Shaping a nanobody against Csx16

An arginine stood out at this site, sitting on a strand with a glutamate close by and hydrophobic side chains nearby. It belonged to our target, the CRISPR-associated protein Csx16 from Pseudomonadota, of which this sequence may be a single domain. All the structures and outcomes here came from a structural model, so they are plausible predictions that no experiment has checked.

The target sequence: MGLRNDIEHGGYRKKLLPADAISEQLERFVSEFERAQPSEVAPPKPGAVWFVSRHPGAVEWARRQGIQVDRLVDHLEIDQVQESDVVIGTLPVHLAAAVSARGARFLNLSLDLPPDERGKELSTDDLERFGARLEEYRLERIGEHRPASI

The starting nanobody: QVQLVESGGGLVQAGGSLRLSCAASGNIRDILQMGWYRQTPGSQRELVATITNFRDSGAGNTNYVDSVKGRFTISGDNAKNTVYLQMSSLKPEDTAVYYCNLNAFPNPNGRLENYWGQGTQVTVSS

Computed backbone of the complex, before any changes:
Amino acid sequence: MGLRNDIEHGGYRKKLLPADAISEQLERFVSEFERAQPSEVAPPKPGAVWFVSRHPGAVEWARRQGIQVDRLVDHLEIDQVQESDVVIGTLPVHLAAAVSARGARFLNLSLDLPPDERGKELSTDDLERFGARLEEYRLERIGEHRPASI
Amino acid sequence: QVQLVESGGGLVQAGGSLRLSCAASGNIRDILQMGWYRQTPGSQRELVATITNFRDSGAGNTNYVDSVKGRFTISGDNAKNTVYLQMSSLKPEDTAVYYCNLNAFPNPNGRLENYWGQGTQVTVSS
């Protein structure tokens, strides 16, 4: 069993959720996903649906779209991604390309975010207002440019 | 322009079986996920089962609400854009309108869209 424990309940939840009521809602929501993905010792099912996001509103937005998610993570551990998995969220380009290279699908959570809304915590309603949608990309690393030797 | 047609509902005695079908038609480039939801009057629509990335084998990645695990089986036929729900050991509390749900990329579209069927009634008598 090579699974990493990616759950960072204490530190991350306290940092991300300044209000107790918001913390409790997020904690209940995470518990529902953990129950739907039972067992920290069970291997991931092939063809799993991953949601990669630090935005609490994004997870609820996905529920409103009728999308069943198997794993909710803040950071994607690329070694855990299997062929036929579906990875939803936002990723650095090199991780998105790695997802494609493993035969998994990458669906970007795309927003039309005005500059003055950057850095703000977004609610589910904000995501809808800013045009949240899932767009599929297949990305490929073509080559590497190495710096000249000094 | 995408249409979903559910069939297979009806009246059945407790302990009986039914098989629901949902066929998707129209401008569909690719299907990500199909599923079944159910609703009783006065309640919110509840997830029953989903299947993701299914192939002609019908295996796909499946998920079920706890109350139907071991009794219901979802499967798909990607060539026909169709999903099935085999319901066994039916109970009166399974009585509901069952709705098909589709998450798919329509032609010519670069984003995922969600579609609902009209619903089919399942009634389980005690």

We number each chain sequentially, without an antibody scheme. That arginine was the target's R105, and the binder's CDR1 lay against it. CDR2 and the neighboring framework met the target's G47, V49, Q68, D70 and S84, while CDR3 reached from Q65 and G66 across to L107 and R133 through E136. Every mutation was made in the binder, on the best design so far, which we call the current lead.

1. The first trial, D30S/R55Q/N101L/N114M, gave what was probably a far better binder in the model. In CDR1, D30 had formed a salt bridge with the target's R105, but close to the negative E136. Serine offered a hydrogen bond to R105 without that repulsion. The pose shifted, and the binder's I31 backbone also bonded to R105. In CDR3, M114 packed against the target's Q65, where asparagine had bonded to the backbone. Position 101 only grazed G66 either way, and position 55 had no steady contact. We could not divide the credit, and all four mutations went forward.

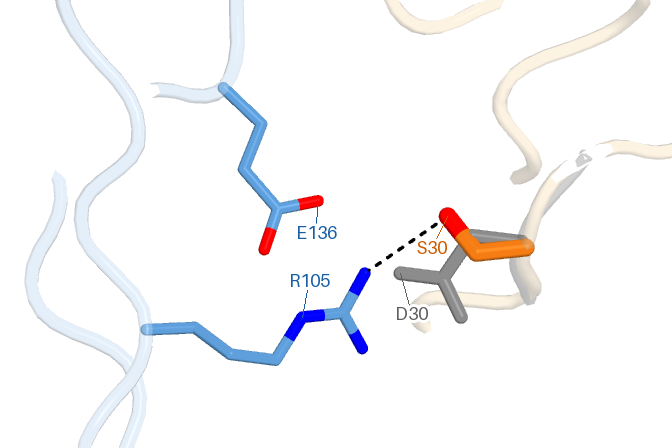
D30S beside the target's R105 and E136, with the old binder laid onto the new pose, the old side chain gray, the new one orange and target residues blue. Throughout, dashed lines are the polar contacts of just the one model drawn; only those that persist from model to model count as bonds in the text.

2. The S30K variant was predicted to associate far less readily than the current lead. Lysine gave up serine's hydrogen bond, packed against the target's R105 and E136, and formed a salt bridge with E136 as the pose shifted. It also brought a positive charge near R105 and R138. Either charge at position 30 thus met a like charge, which may be why neutral serine suited it. We kept S30.

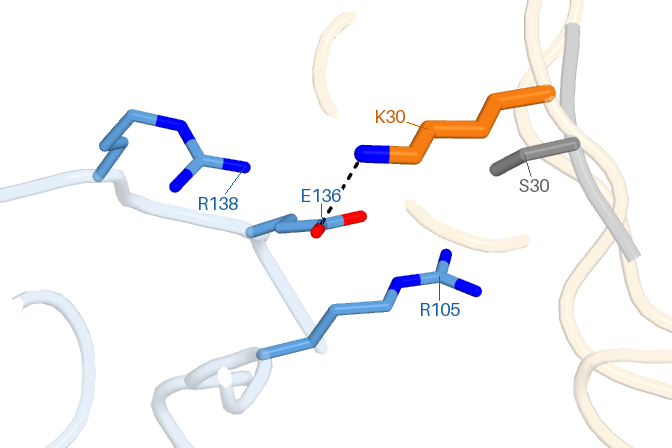
S30K with the target's R105, E136 and R138.

3. With T52S, predicted affinity went up. This CDR2 threonine had packed against the target's V49, whereas serine only brushed V49 and G47. The pose shifted, bringing the binder's L32 onto the target's I67 and costing N53 its hydrogen bond to R105. Removing a methyl group may have let the binder settle more comfortably. This became the current lead.

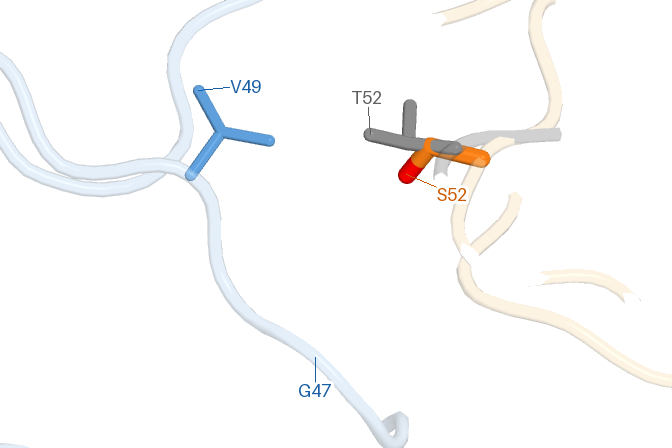
T52S next to the target's G47 and V49.

4. The model marked Q33S as probably a worse binder. In CDR1, glutamine had lain against the target's Q68 and hydrogen-bonded to its backbone. Serine, apparently too short for either job, just grazed G66. In the shifted pose, the binder lost the bonds from I31 to R105 and N63 to D70, along with packing on E135, and its R29 approached the like-charged R105. Q33 stayed.

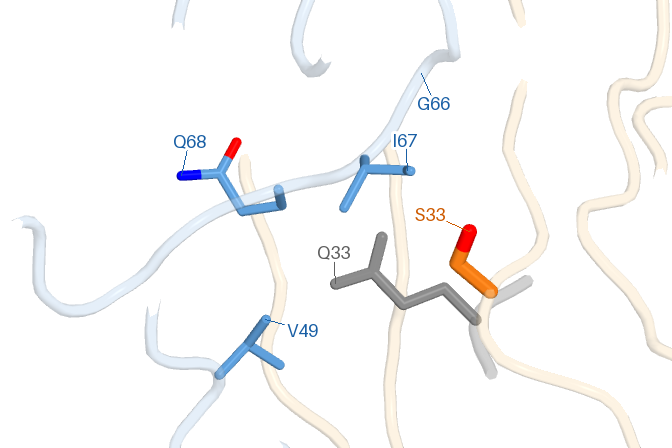
Q33S with the target's V49, G66, I67 and Q68.

5. The F105L variant was expected to associate far less readily. The binder's F105, in CDR3, had spread across the target's L107, E135 and E136, but leucine kept only E136. The pose moved, Q33 picked up packing on I67, and N63 traded its hydrogen bond with D70 for one with Q68. The broad, flat ring seemed to cover a surface that leucine could not, and it was retained.

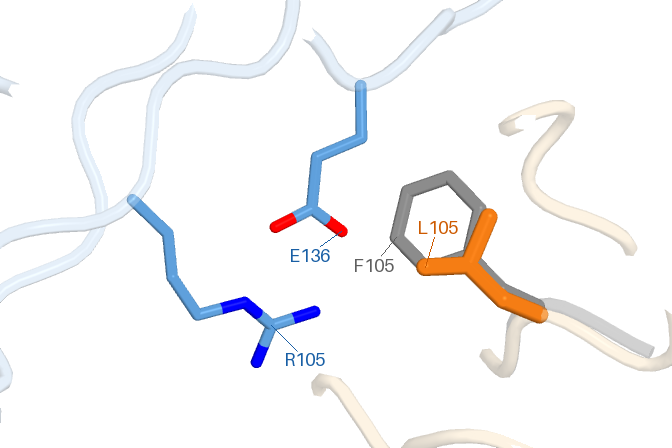
F105L near the target's R105 and E136, with the old binder laid onto the new pose.

6. For S30K/L32P, computed affinity dropped steeply. The model could not place this variant reliably, so we had only the old contacts to go on. S30 had bonded to the target's R105, and L32 had rested on I67, V86 and L107. Proline shortens that hydrophobic reach and constrains the backbone, but S30K had already done badly alone, leaving proline's share unknown. Neither was kept.

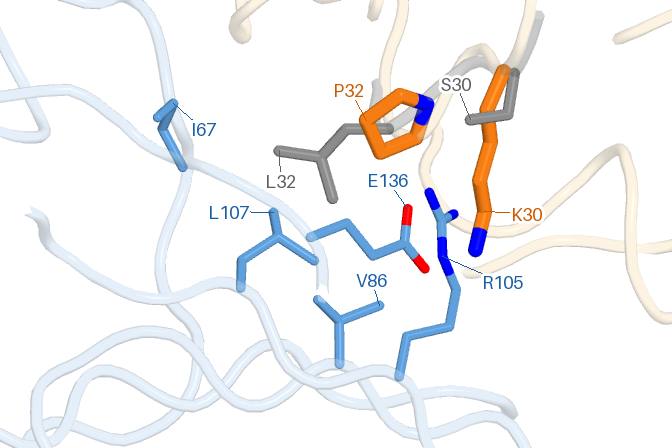
S30K/L32P on the earlier pose, with the target's I67, V86, R105, L107 and E136.

7. L32F was, by prediction, probably a far worse binder. Phenylalanine kept leucine's contacts with the target's I67, V86 and L107 and added V49 and I88. Yet the pose shifted, and the binder's F105 lost its packing on E135. The ring may have been too bulky to fit without displacing the rest of the interface, so touching more residues was no guarantee of a better design. We stayed with leucine.

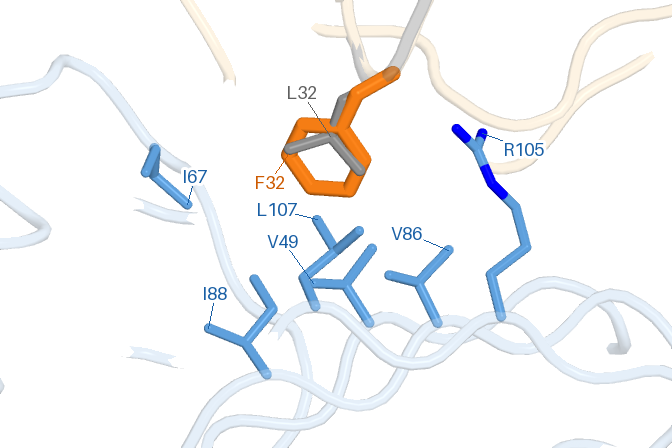
L32F among the target's V49, I67, V86, I88, R105 and L107, with the old binder laid onto the new pose.

8. The N109G/L112K variant was predicted to associate more readily than the current lead. Both positions lay in CDR3, and 109 had no steady target contact before or after. Lysine preserved leucine's packing and backbone hydrogen bond with the target's L134 and also reached I67, presumably using the hydrocarbon stretch of its side chain. The binder's N103 gained a bond to the G66 backbone. Glycine may have eased the loop's turn, though neither mutation was tested alone. Both were carried forward.

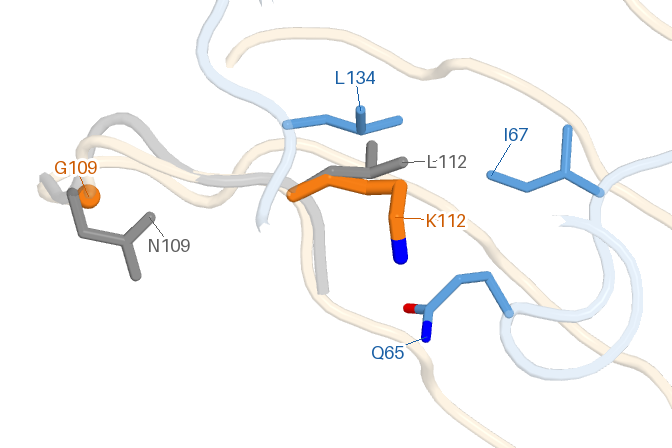
N109G/L112K, with the target's Q65, I67 and L134.

9. With T50E/F105A/R111K/K112R, predicted affinity fell sharply. No dependable pose emerged. In the current lead, T50 had packed on the target's Q68, R111 on R133 despite their like charges, and K112 on I67 and L134. Alanine also removed the ring covering L107, E135 and E136. Given trial 5, that loss was a likely contributor, but the other mutations could not be cleared. We dropped the set.

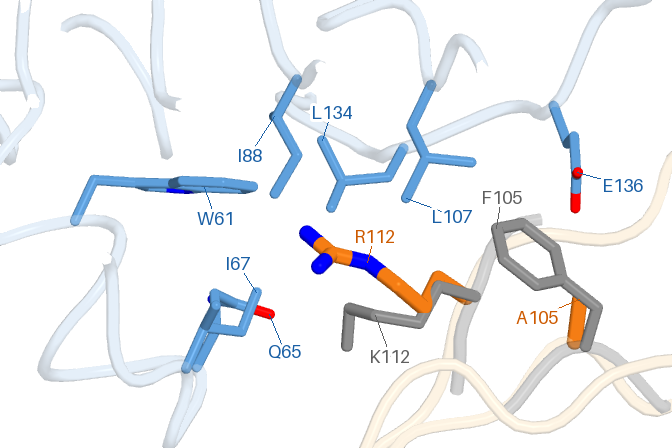
F105A/K112R on the earlier pose, with the target's W61, Q65, I67, I88, L107, L134 and E136.

10. S30A/N103Q came out of the model as probably a far worse binder. Its placement was uncertain. By now S30 was hydrogen-bonding to both R105 and E136 on the target, which alanine's side chain cannot do. N103 had bonded to the backbone of Q65 and G66, and glutamine's extra carbon may have carried the amide out of position. Either could have mattered, and neither went forward.

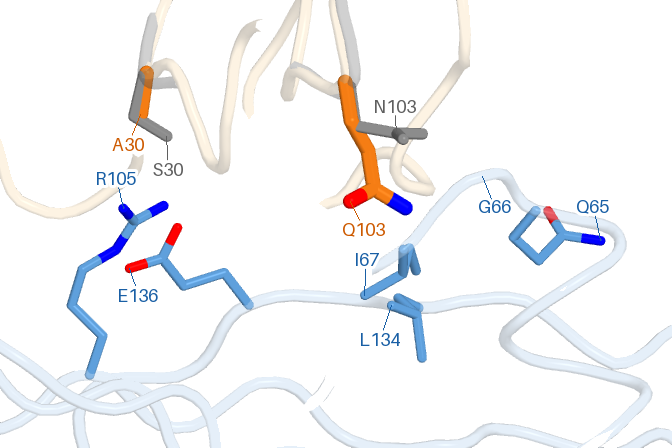
S30A/N103Q on the earlier pose, with the target's Q65, G66, I67, R105, L134 and E136.

11. The D56E variant was expected to associate about as readily as the current lead. Neither acid made steady contact with the target from this CDR2 position, so lengthening the side chain probably changed little at the interface. D56 remained.

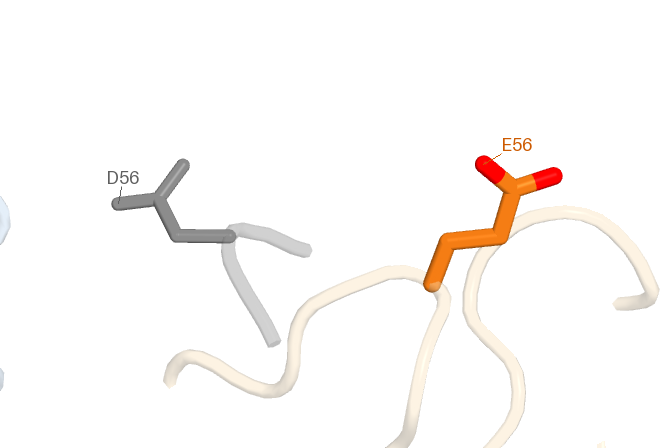
D56E, with the old binder laid onto the new pose and no target residue near enough to draw.

12. For S30D/L32I/D56H/F105W, modelled affinity went far down. The complex could not be modelled with confidence. Aspartate restored a negative charge where serine had bonded to the target's E136, isoleucine reshaped the side chain resting on I67, V86 and L107, and tryptophan enlarged the ring over L107, E135 and E136. Position 56 had been out of steady contact. With several plausible causes and none isolated, the current lead stood.

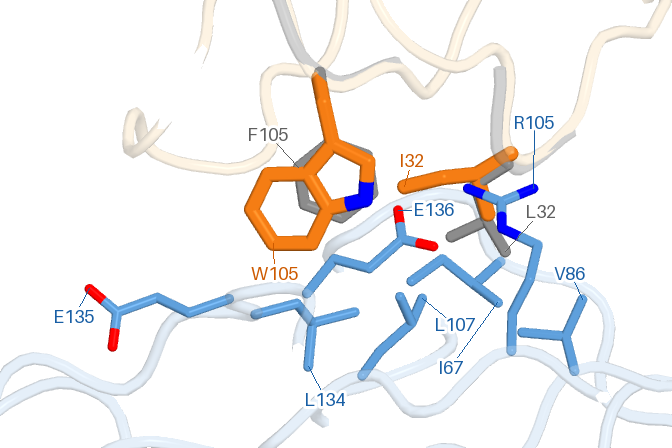
L32I/F105W on the earlier pose, with the target's I67, V86, R105, L107, L134, E135 and E136.

13. N53I/G110S/K112L/M114D was probably a far worse binder, according to the prediction. Its pose was unreliable. N53 had packed on the target's G47 and S84 and bonded to the S84 backbone, a bond that isoleucine's side chain cannot make. Aspartate put a charge where methionine had packed on Q65, and serine added bulk where G110 skimmed L134 through E136. Leucine at 112 had served in earlier leads, so it seemed unlikely to explain so large a loss alone. All were discarded.

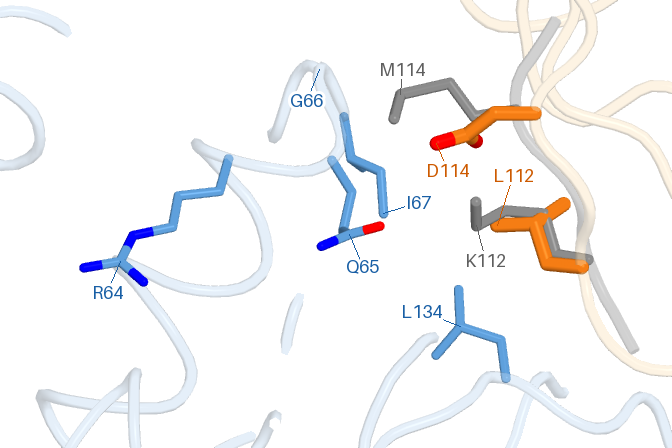
K112L/M114D with the target's R64, Q65, G66, I67 and L134.

14. The F105Y/R111Q variant was predicted to associate far less readily. The model found no convincing pose. Tyrosine added a hydroxyl to the ring that had lain on the target's L107, E135 and E136. Glutamine removed a like charge beside R133, but also replaced the long side chain packed against it. The old contacts could not tell us which mattered, and we kept both original residues.

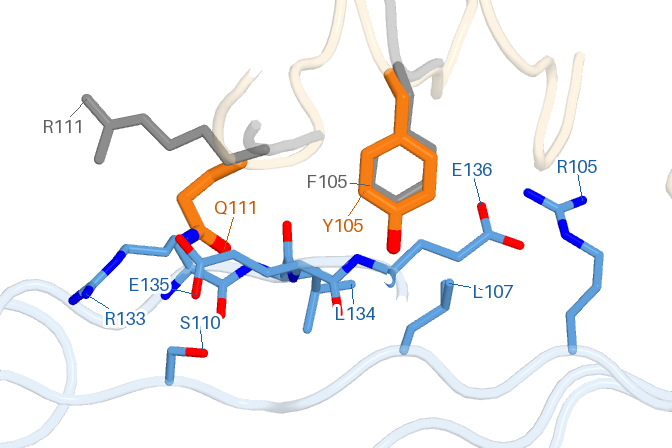
F105Y/R111Q on the earlier pose, with the target's R105, L107, S110, R133, L134, E135 and E136.

15. With S52I/F105M, computed affinity was far lower. Here too the binder's position was unresolved. Isoleucine added bulk near the target's G47 and V49, where even threonine had done less well than serine, and flexible methionine replaced the flat ring over L107, E135 and E136. Both fitted earlier patterns, though their effects could not be separated. The current lead was unchanged.

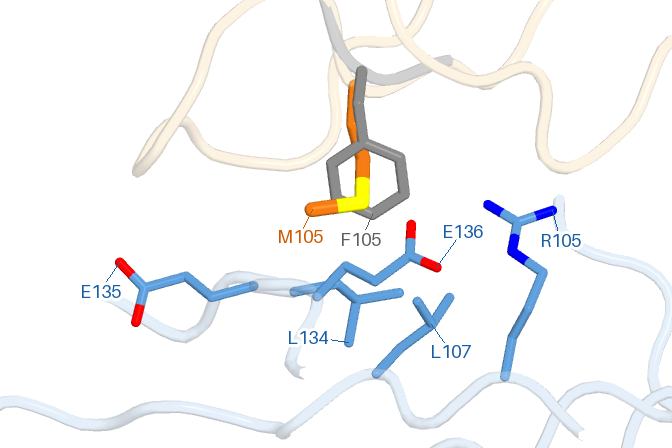
F105M on the earlier pose, with the target's R105, L107, L134, E135 and E136.

The best design overall was therefore the one from trial 8, carrying D30S/T52S/R55Q/N101L/N109G/L112K/N114M. It was predicted to bind far better than the starting nanobody, with a confidently modelled interface.

Its sequence: QVQLVESGGGLVQAGGSLRLSCAASGNIRSILQMGWYRQTPGSQRELVATISNFQDSGAGNTNYVDSVKGRFTISGDNAKNTVYLQMSSLKPEDTAVYYCLLNAFPNPGGRKEMYWGQGTQVTVSS

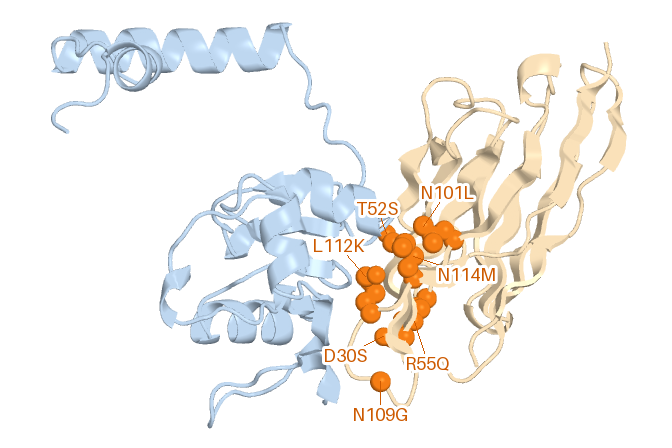
The final complex, with the target pale blue, the binder pale orange and side chains that differ from the start as orange spheres.

So what did this target want? The predictions favored a small, neutral hydrogen-bonding side chain at binder position 30, between the target's R105 and E136. They favored leucine at 32 on the I67, V86 and L107 patch, glutamine at 33 to reach Q68, and a small residue at 52 beside V49. At binder position 105, they preferred phenylalanine across L107, E135 and E136. Every design replacing it did far worse, although only leucine was tried alone.

With less direct evidence, the predictions favored asparagines at 53 and 103 to bond to the target's backbone, and long side chains at 111, 112 and 114 to lie against R133, the I67 and L134 pair, and Q65, respectively. The framework's N61 and N63 also bonded to the target's D70, but were never varied. The changes to avoid, as far as the model could tell us, were a charge at 30, an aromatic ring at 32, a short side chain at 33 and the loss of phenylalanine at 105.